User: A binder has to repay the cost of stripping water from a surface that mixes charged, polar and greasy groups. How does that play out on this GNAT family N-acetyltransferase?

Target: MEEKYEFRSKYFEELNINEFYEIVKARYEVFACEQEITCENDFDDRDRECIHLFIVDKDTKNENIAGYCRLLPAGLAYDEASIGRVLIQKKYRNKGLAKEMMIRAIEDIKKEFNTDKITLSAQSYIKNLYKSVGFMEVSDEYDEAGIPHIKMKYRI

Starting binder: GNKLKKTFDELRDILEDEGIEADEIDDVFFDNSFLLNRLYKILKGHDVDPEEVMEKIFDIFIEKKKSGDIEKFEDDMEELYEEVEKKIQ

Predicted structure:
Amino acid sequence: MEEKYEFRSKYFEELNINEFYEIVKARYEVFACEQEITCENDFDDRDRECIHLFIVDKDTKNENIAGYCRLLPAGLAYDEASIGRVLIQKKYRNKGLAKEMMIRAIEDIKKEFNTDKITLSAQSYIKNLYKSVGFMEVSDEYDEAGIPHIKMKYRI
Amino acid sequence: GNKLKKTFDELRDILEDEGIEADEIDDVFFDNSFLLNRLYKILKGHDVDPEEVMEKIFDIFIEKKKSGDIEKFEDDMEELYEEVEKKIQ
């Protein structure tokens, strides 16, 4: 990992206003603009309950977000803890950041939520990234917002 | 099912057989998942040959391995999406 990238894990109330703005900007740019997911509100009222795991580019004036995901405690989306809103911004792709972020996400869930049981809904085309860090497929494919998904669980 | 013979899983397997490292394939699939999802929606809902599109994706990945040119790879994937999108207009 280059020195310019810094991983941060913060509960919602620990985010400063710049971090919050840059996170929302990154989610908008990737999900609404690039992926064209506009029929559903990206803000589903869960953000206040999450740990926000993000990668900042320290070489930028406003600490641009290179990568982001949110960590959901058990009972919020699933009976188990979860990971969602996973993104790497276009400029920062093809640098191995996604896998490193997922490894860190699992560690943060174990530490902060005191659990190693994690459930997520993965887009089928990226399931192998999650497999590479220890997730397993536990369902057949299903449609979610017109995109094939598969439920995956982390196992020790 | 069986109607779409060349899935992204099969594409991944073929790329591995050509000597591309699994971690590299996983990163590229993740980083391009949004384009792949848009292509999937087009292929699912329109009369565009999925095998032809998968072959073009394969060729673009192989060129990336040979050249190491990430910018060309990203441009080629966007151009493929635009080409497929135009066919259905």
């Amino acid at each position: 990992m280059e020195e310019k990238y810094e991983f941060r894990s913060k509960y919602f109330e620990e985010l400063n206003i710049n971090e919050f703005y840059e996170i929302v900007k990154a989610r908008y740019e990737v999900f609404a603009c690039e992926q064209e997911i506009t029929c559903e509100n990206d803000f589903d009222d869960r953000d206040r309950e999450c740990i926000h795991l993000f990668i900042v580019d320290k070489d930028t004036k406003n600490e641009n977000i290179a990568g982001y995901c949110r960590l959901l405690p058990a009972g919020l989306a699933y009976d188990e803890a979860s990971i969602g809103r996973v993104l790497i911004q276009k400029k920062y792709r093809n640098k191995g950041l996604a896998k490193e972020m997922m490894i860190r996400a699992i560690e943060d869930i174990k530490k902060e939520f005191n659990t190693d049981k994690i459930t997520l809904s993965a887009q089928s085309y990226i399931k192998n990234l999650y497999k590479s860090v220890g997730f397993m497929e536990v369902s057949d494919e299903y449609d979610e917002a017109g995109i094939p998904h598969i439920k995956m669980k982390y196992r020790i | 099912g069986n109607k779409l013979k060349k899935t992204f899983d099969e594409l991944r397997d073929i790329l591995e057989d050509e000597g591309i490292e699994a971690d590299e394939i996983d990163d590229v699939f993740f980083d391009n998942s949004f384009l792949l999802n848009r292509l999937y929606k087009i292929l699912k809902g329109h009369d565009v040959d999925p095998e032809e599109v998968m072959e073009k994706i394969f060729d673009i990945f192989i060129e990336k391995k040979k050249s190491g040119d990430i910018e060309k790879f990203e441009d080629d994937m966007e151009e493929l999406y635009e080409e497929v999108e135009k066919k259905i207009q």

Advisor: Shape and chemistry have to match together. Every structure and outcome here is computed, by comparing predicted complexes, and none is measured. Each design is judged against the parent sequence, the best so far. The starting binder has no reliable placement on the target, so its contacts are unknown.

User: What do the binder swaps p.Asp31Val, p.Asn37Asp and p.Arg38Asp, all in helix 2, do together?

Advisor: The design scores below the parent sequence. Its placement stays uncertain, so contacts offer no explanation.

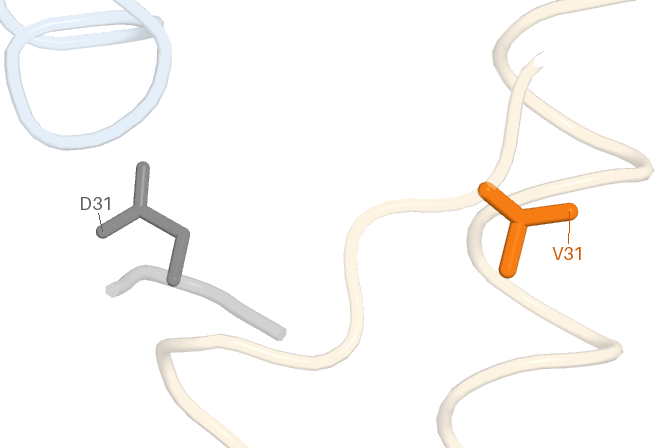
The p.Asp31Val site, old binder overlaid on the new pose, with the old side chain gray, the new orange, and no target residue (otherwise blue) near enough to draw. The close-ups each come from a single predicted structure, whose polar contacts are dashed; the text follows the consensus of the predictions, so the two can differ.

User: And p.Ile70Leu, in helix 4?

Advisor: It scores about level with the parent sequence, which stays. Exchanging these similar greasy side chains leaves the docking unresolved.

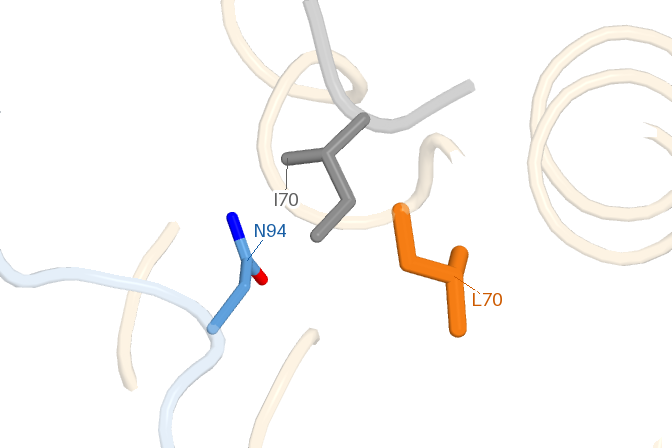
The p.Ile70Leu swap with target Asn94.

User: How about p.Asp23Arg, p.Asp26Asn and p.Lys44Phe in helix 2?

Advisor: Together they score below the parent sequence. Helix 2 loses two acids and a lysine, but without a trustworthy pose no cause can be assigned.

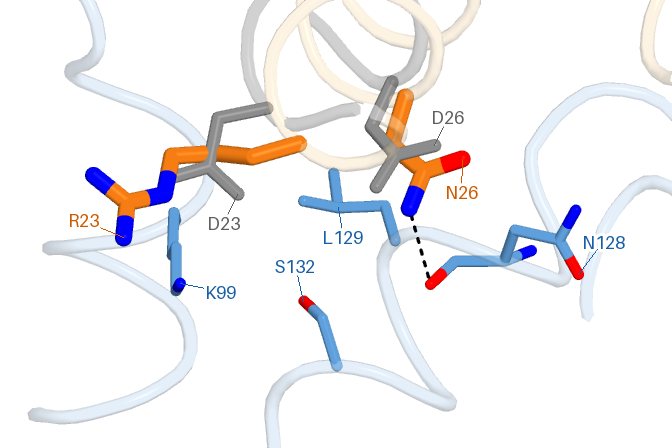
The p.Asp26Asn and p.Asp23Arg swaps with target Lys99, Asn128, Leu129 and Ser132.

User: What if that helix takes p.Val28Leu, p.Asn37Val and p.Lys41Phe?

Advisor: Weaker binding is predicted. The added hydrophobic surface yields no settled placement.

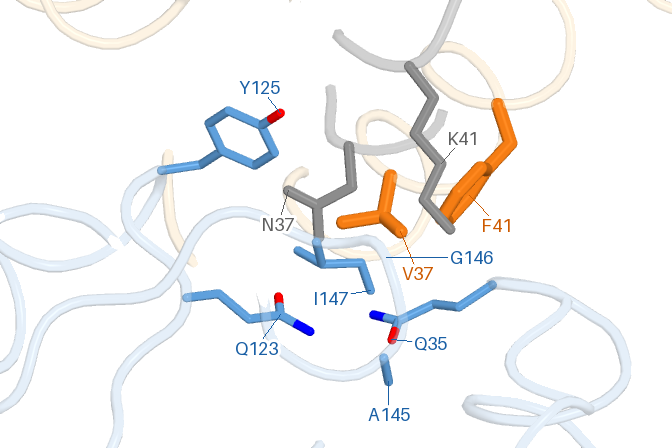
The p.Asn37Val and p.Lys41Phe swaps with target Gln35, Gln123, Tyr125 and Ile147.

User: And p.Phe30Asp, also in helix 2?

Advisor: This scores below the parent sequence. An acid replacing an aromatic ring may remove useful nonpolar surface, though neither version docks convincingly.

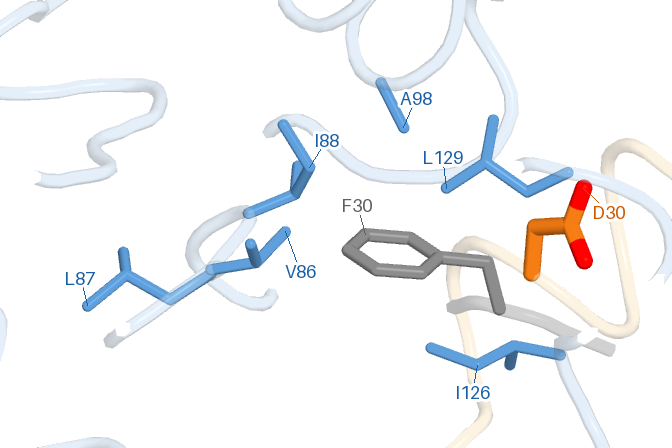
The p.Phe30Asp swap with target Val86, Ala98, Ile126 and Leu129.

User: What about p.Phe34Val, a turn further along?

Advisor: The outcome is essentially unchanged, and the parent sequence stays. With the pose still uncertain, this says little about the ring.

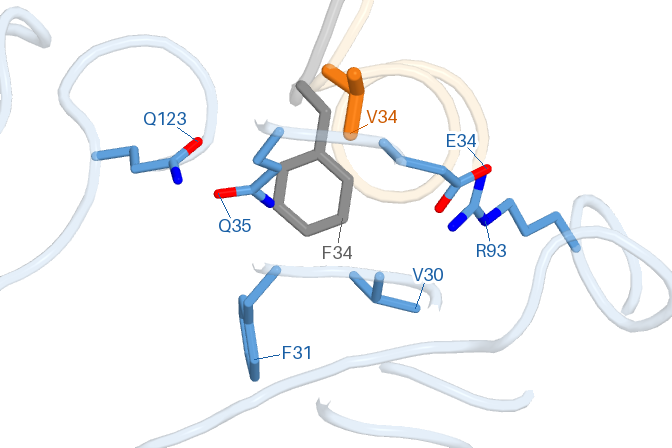
The p.Phe34Val swap with target Glu34, Gln35 and Arg93.

User: What does p.Asn37Asp do alone?

Advisor: It scores far above the parent sequence and takes its place. The complex is now well defined: binder Asp37 hydrogen-bonds to target Gln123 and Tyr125, makes a backbone hydrogen bond with Tyr125 too, and rests against Ile147. A carboxylate accepts hydrogen bonds more strongly than an amide, which plausibly anchors the helix. The earlier design containing this swap suggests that p.Asp31Val, p.Arg38Asp or both can cancel the benefit.

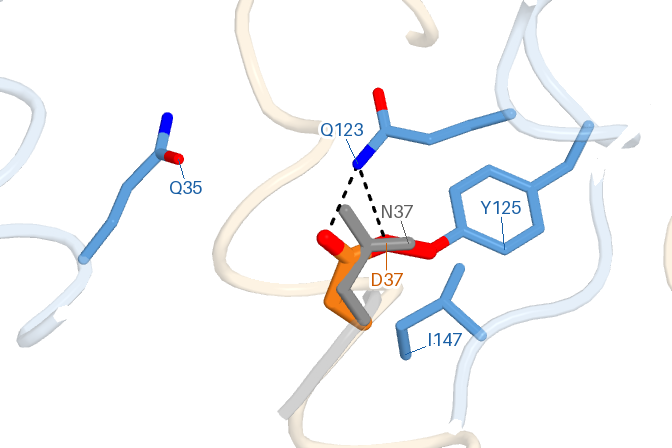
The p.Asn37Asp swap with target Gln35, Gln123, Tyr125 and Ile147.

User: Binder Asp27 hydrogen-bonds to the backbone of target Lys95 and Gly96, and binder Arg38 forms a salt bridge with target Glu36. What follows from p.Asp27Phe, p.Asp37Asn and p.Arg38Phe?

Advisor: The design is predicted to bind far more weakly, and the defined pose disappears. Undoing Asp37 could be enough, although the phenylalanines also remove polar contacts.

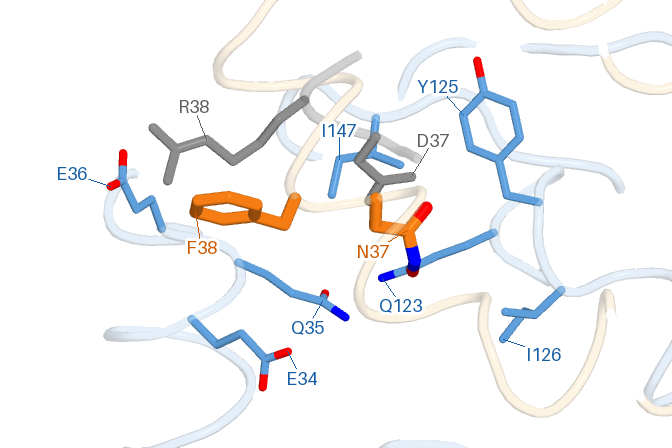
The p.Asp37Asn and p.Arg38Phe swaps with target Glu36, Gln123, Tyr125 and Ile147.

User: Binder Phe34 lies against target Glu34 and Gln35. How does p.Phe34Asn fare?

Advisor: It scores below the parent sequence. The asparagine hydrogen-bonds to both residues, but binder Lys41 loses its contact with target Gly146. The new bonds may not make up for the ring's broad surface in this setting.

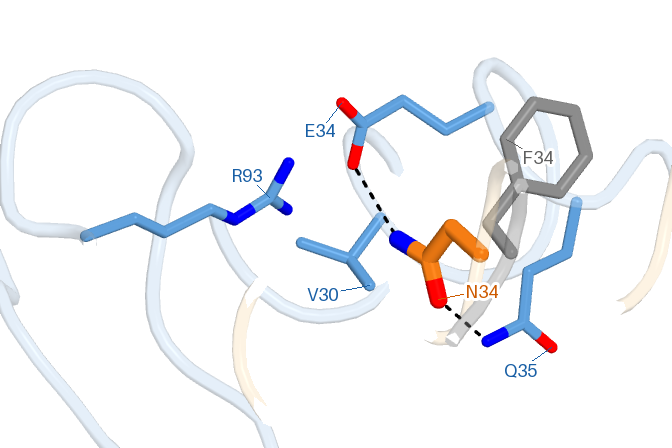
The p.Phe34Asn swap with target Val30, Glu34, Gln35 and Arg93.

User: Binder Tyr40, in helix 2, touches target Pro148. What about p.Tyr40Met?

Advisor: Predicted binding is weaker. The methionine meets target Tyr125 instead, and binder Ser33 gains a hydrogen bond to target Gln123. An aromatic face probably suits the proline better than a flexible chain does.

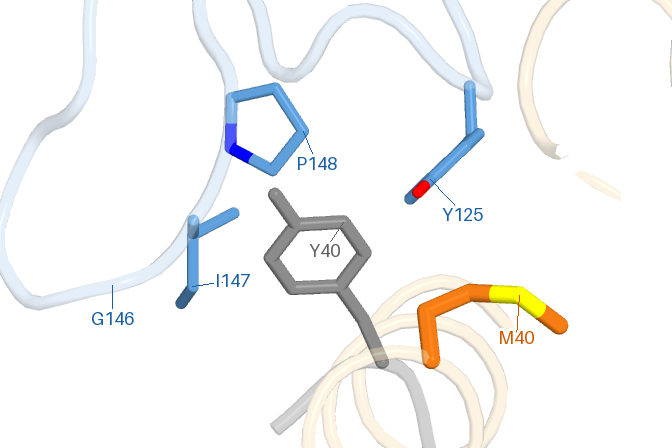
The p.Tyr40Met swap with target Tyr125, Ile147 and Pro148.

User: In helix 1, binder Lys5 pairs with target Glu141 but sits near the like charge of Lys127. Binder Ser33 only grazes target Gln123, Tyr125 and Ile126, and binder Arg38 still bridges to target Glu36. What do p.Lys5Met, p.Ser33Ala and p.Arg38Lys do?

Advisor: They score above the parent sequence, and all three carry forward. Met5 lies against target Ser124, Tyr125, Glu141 and Pro148, Ala33 remains marginal, and Lys38 has no lasting partner. Binder Asn2 gains a hydrogen bond to target Glu141, and binder Phe29 reaches target Tyr125. Trading repulsion for packing at position 5 is a plausible reason, but no swap is isolated.

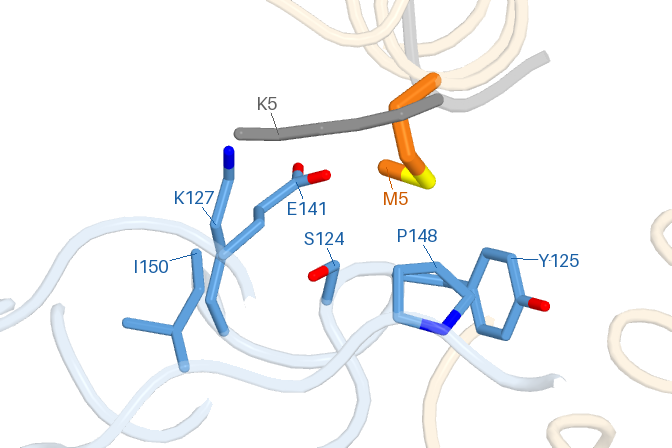
The p.Lys5Met swap with target Ser124, Tyr125, Lys127, Glu141 and Pro148.

User: Binder Leu36, in helix 2, leans on target Tyr125. What happens with p.Leu36Arg?

Advisor: The design falls far below the parent sequence, with no dependable pose left. A long, charged side chain probably fits poorly where leucine covers the ring.

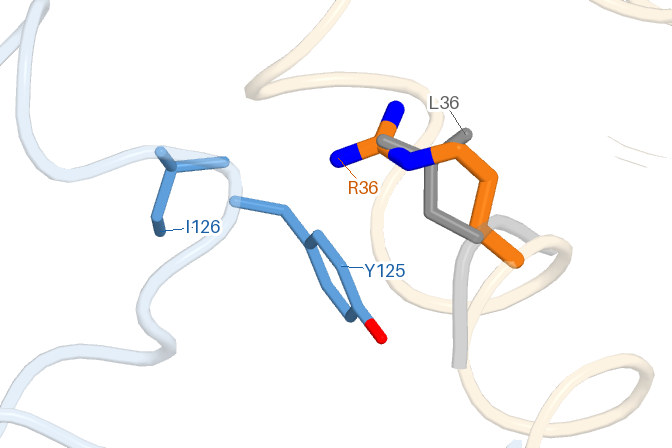
The p.Leu36Arg swap with target Tyr125 and Ile126.

User: Binder Ile70 touches target Asn94. And p.Ile70Met?

Advisor: It is predicted to bind more tightly and becomes the parent sequence. Met70 makes a backbone hydrogen bond with target Asn94. Binder Glu74 gains a salt bridge to target Arg93, despite nearing the like charge of target Glu34, while binder Phe29 leaves target Tyr125. The unbranched chain may let helix 4 settle against this loop. The earlier leucine, tried without a defined pose, is no fair comparison.

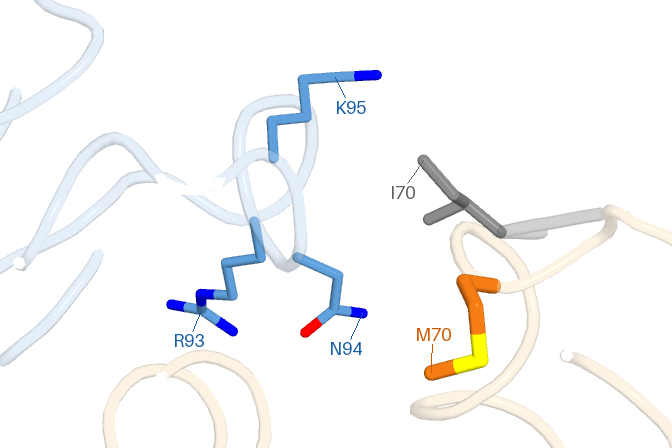
The p.Ile70Met swap with target Arg93, Asn94 and Lys95.

User: Binder Phe8 brushes target Tyr125, while binder Asp9 and Glu78 form salt bridges with target Lys127 and Lys90, respectively. What about p.Phe8Thr, p.Asp9Asn and p.Glu78Val?

Advisor: Much weaker binding is expected. Asn9 hydrogen-bonds to target Asn128, Thr8 and Val78 find no stable partners, and contacts shift at binder Asp23, Asp27, Asp37 and Met70. Losing both salt bridges is a likely cause, though removing Phe8 could also disturb the binder's fold.

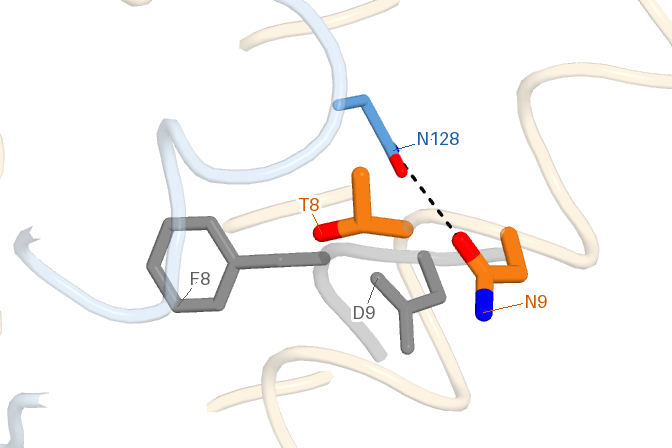
The p.Asp9Asn and p.Phe8Thr swaps with target Asn128, the old binder overlaid on the new pose.

User: Binder Phe34 still meets target Glu34 and Gln35. Binder Lys41 hydrogen-bonds to the backbone of target Ala145 and touches Gly146 and Ile147, while binder Lys66, in helix 3, has no regular partner. What do p.Phe34Asn, p.Lys41Leu and p.Lys66Glu give?

Advisor: The design roughly ties with the parent sequence, which stays. Asn34 touches only target Gln35, Leu41 keeps the packing without the hydrogen bond, and Glu66 stays unpaired. Binder Lys44 gains a hydrogen bond to the backbone of target Gly146. Since p.Phe34Asn alone scores below an earlier parent sequence, its cost may be offset here or depend on context.

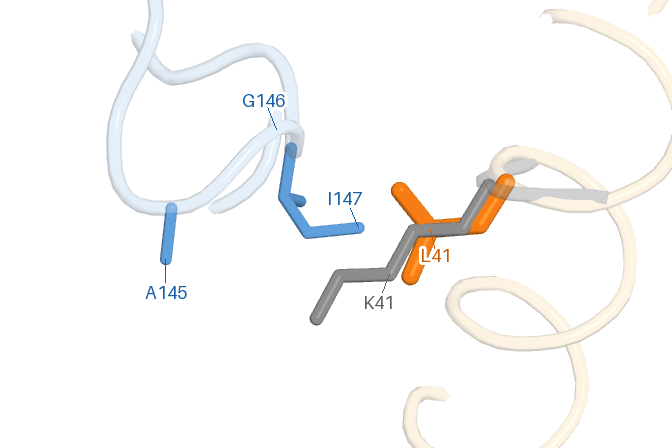
The p.Lys41Leu swap with target Ala145, Gly146 and Ile147.

User: Binder Met5 touches target Ser124, Tyr125 and Glu141, and binder Asp26 touches target Asn128 and Leu129. What about p.Met5Thr and p.Asp26Ala, with p.Phe34Ser beside target Glu34 and Gln35?

Advisor: This scores far below the parent sequence and no longer docks reliably. Shrinking three contacting side chains probably removes too much surface, but their shares cannot be separated.

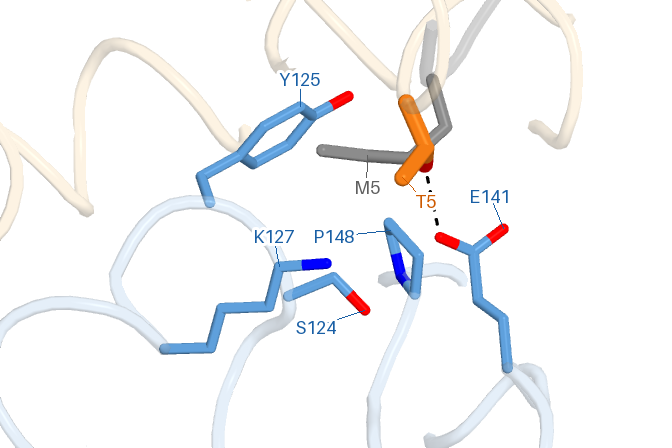
The p.Met5Thr swap with target Ser124, Tyr125, Glu141 and Pro148.

User: Which design is best overall?

Advisor: The one carrying p.Lys5Met, p.Ser33Ala, p.Asn37Asp, p.Arg38Lys and p.Ile70Met. It scores far above the start, with a confidently predicted interface.

Final binder: GNKLMKTFDELRDILEDEGIEADEIDDVFFDNAFLLDKLYKILKGHDVDPEEVMEKIFDIFIEKKKSGDMEKFEDDMEELYEEVEKKIQ

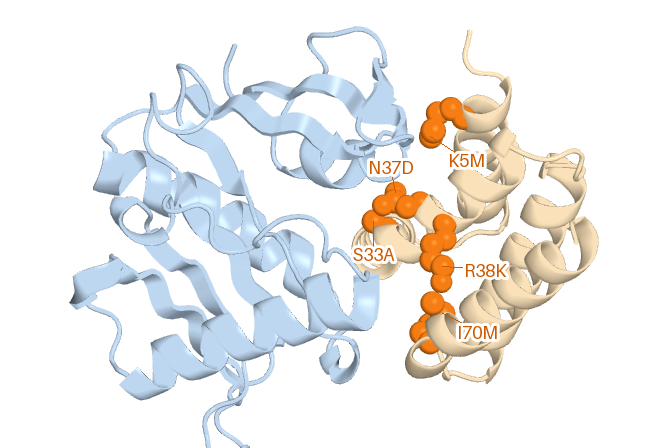
The final complex, target pale blue and binder pale orange, with side chains that differ from the start as orange spheres.

User: What does this target want from a binder?

Advisor: The predictions favor helix 2 as the main contact, anchored by aspartate at binder position 37 against target Gln123 and Tyr125. They favor nonpolar or aromatic cover around target Tyr125 and Pro148, from binder Leu36, Tyr40 and possibly Met5, and methionine at binder position 70 beside target Asn94. Binder Phe30 fills a hydrophobic patch of target Val86, Ala98, Ile126, Leu129 and Tyr130, while the case for a ring at binder position 34 is mixed.

Around these, the modelled interface uses acids. Binder Asp9, Asp23, Glu74 and Glu78 pair with target Lys127, Lys99, Arg93 and Lys90, respectively, and binder Asp27 and Asp31 bond to the backbone of the target's Asn94 to Gly96 loop, though none is tested alone. The predictions argue against asparagine at binder position 37, aspartate at 30, arginine at 36, and stripping several salt bridges or packing side chains at once.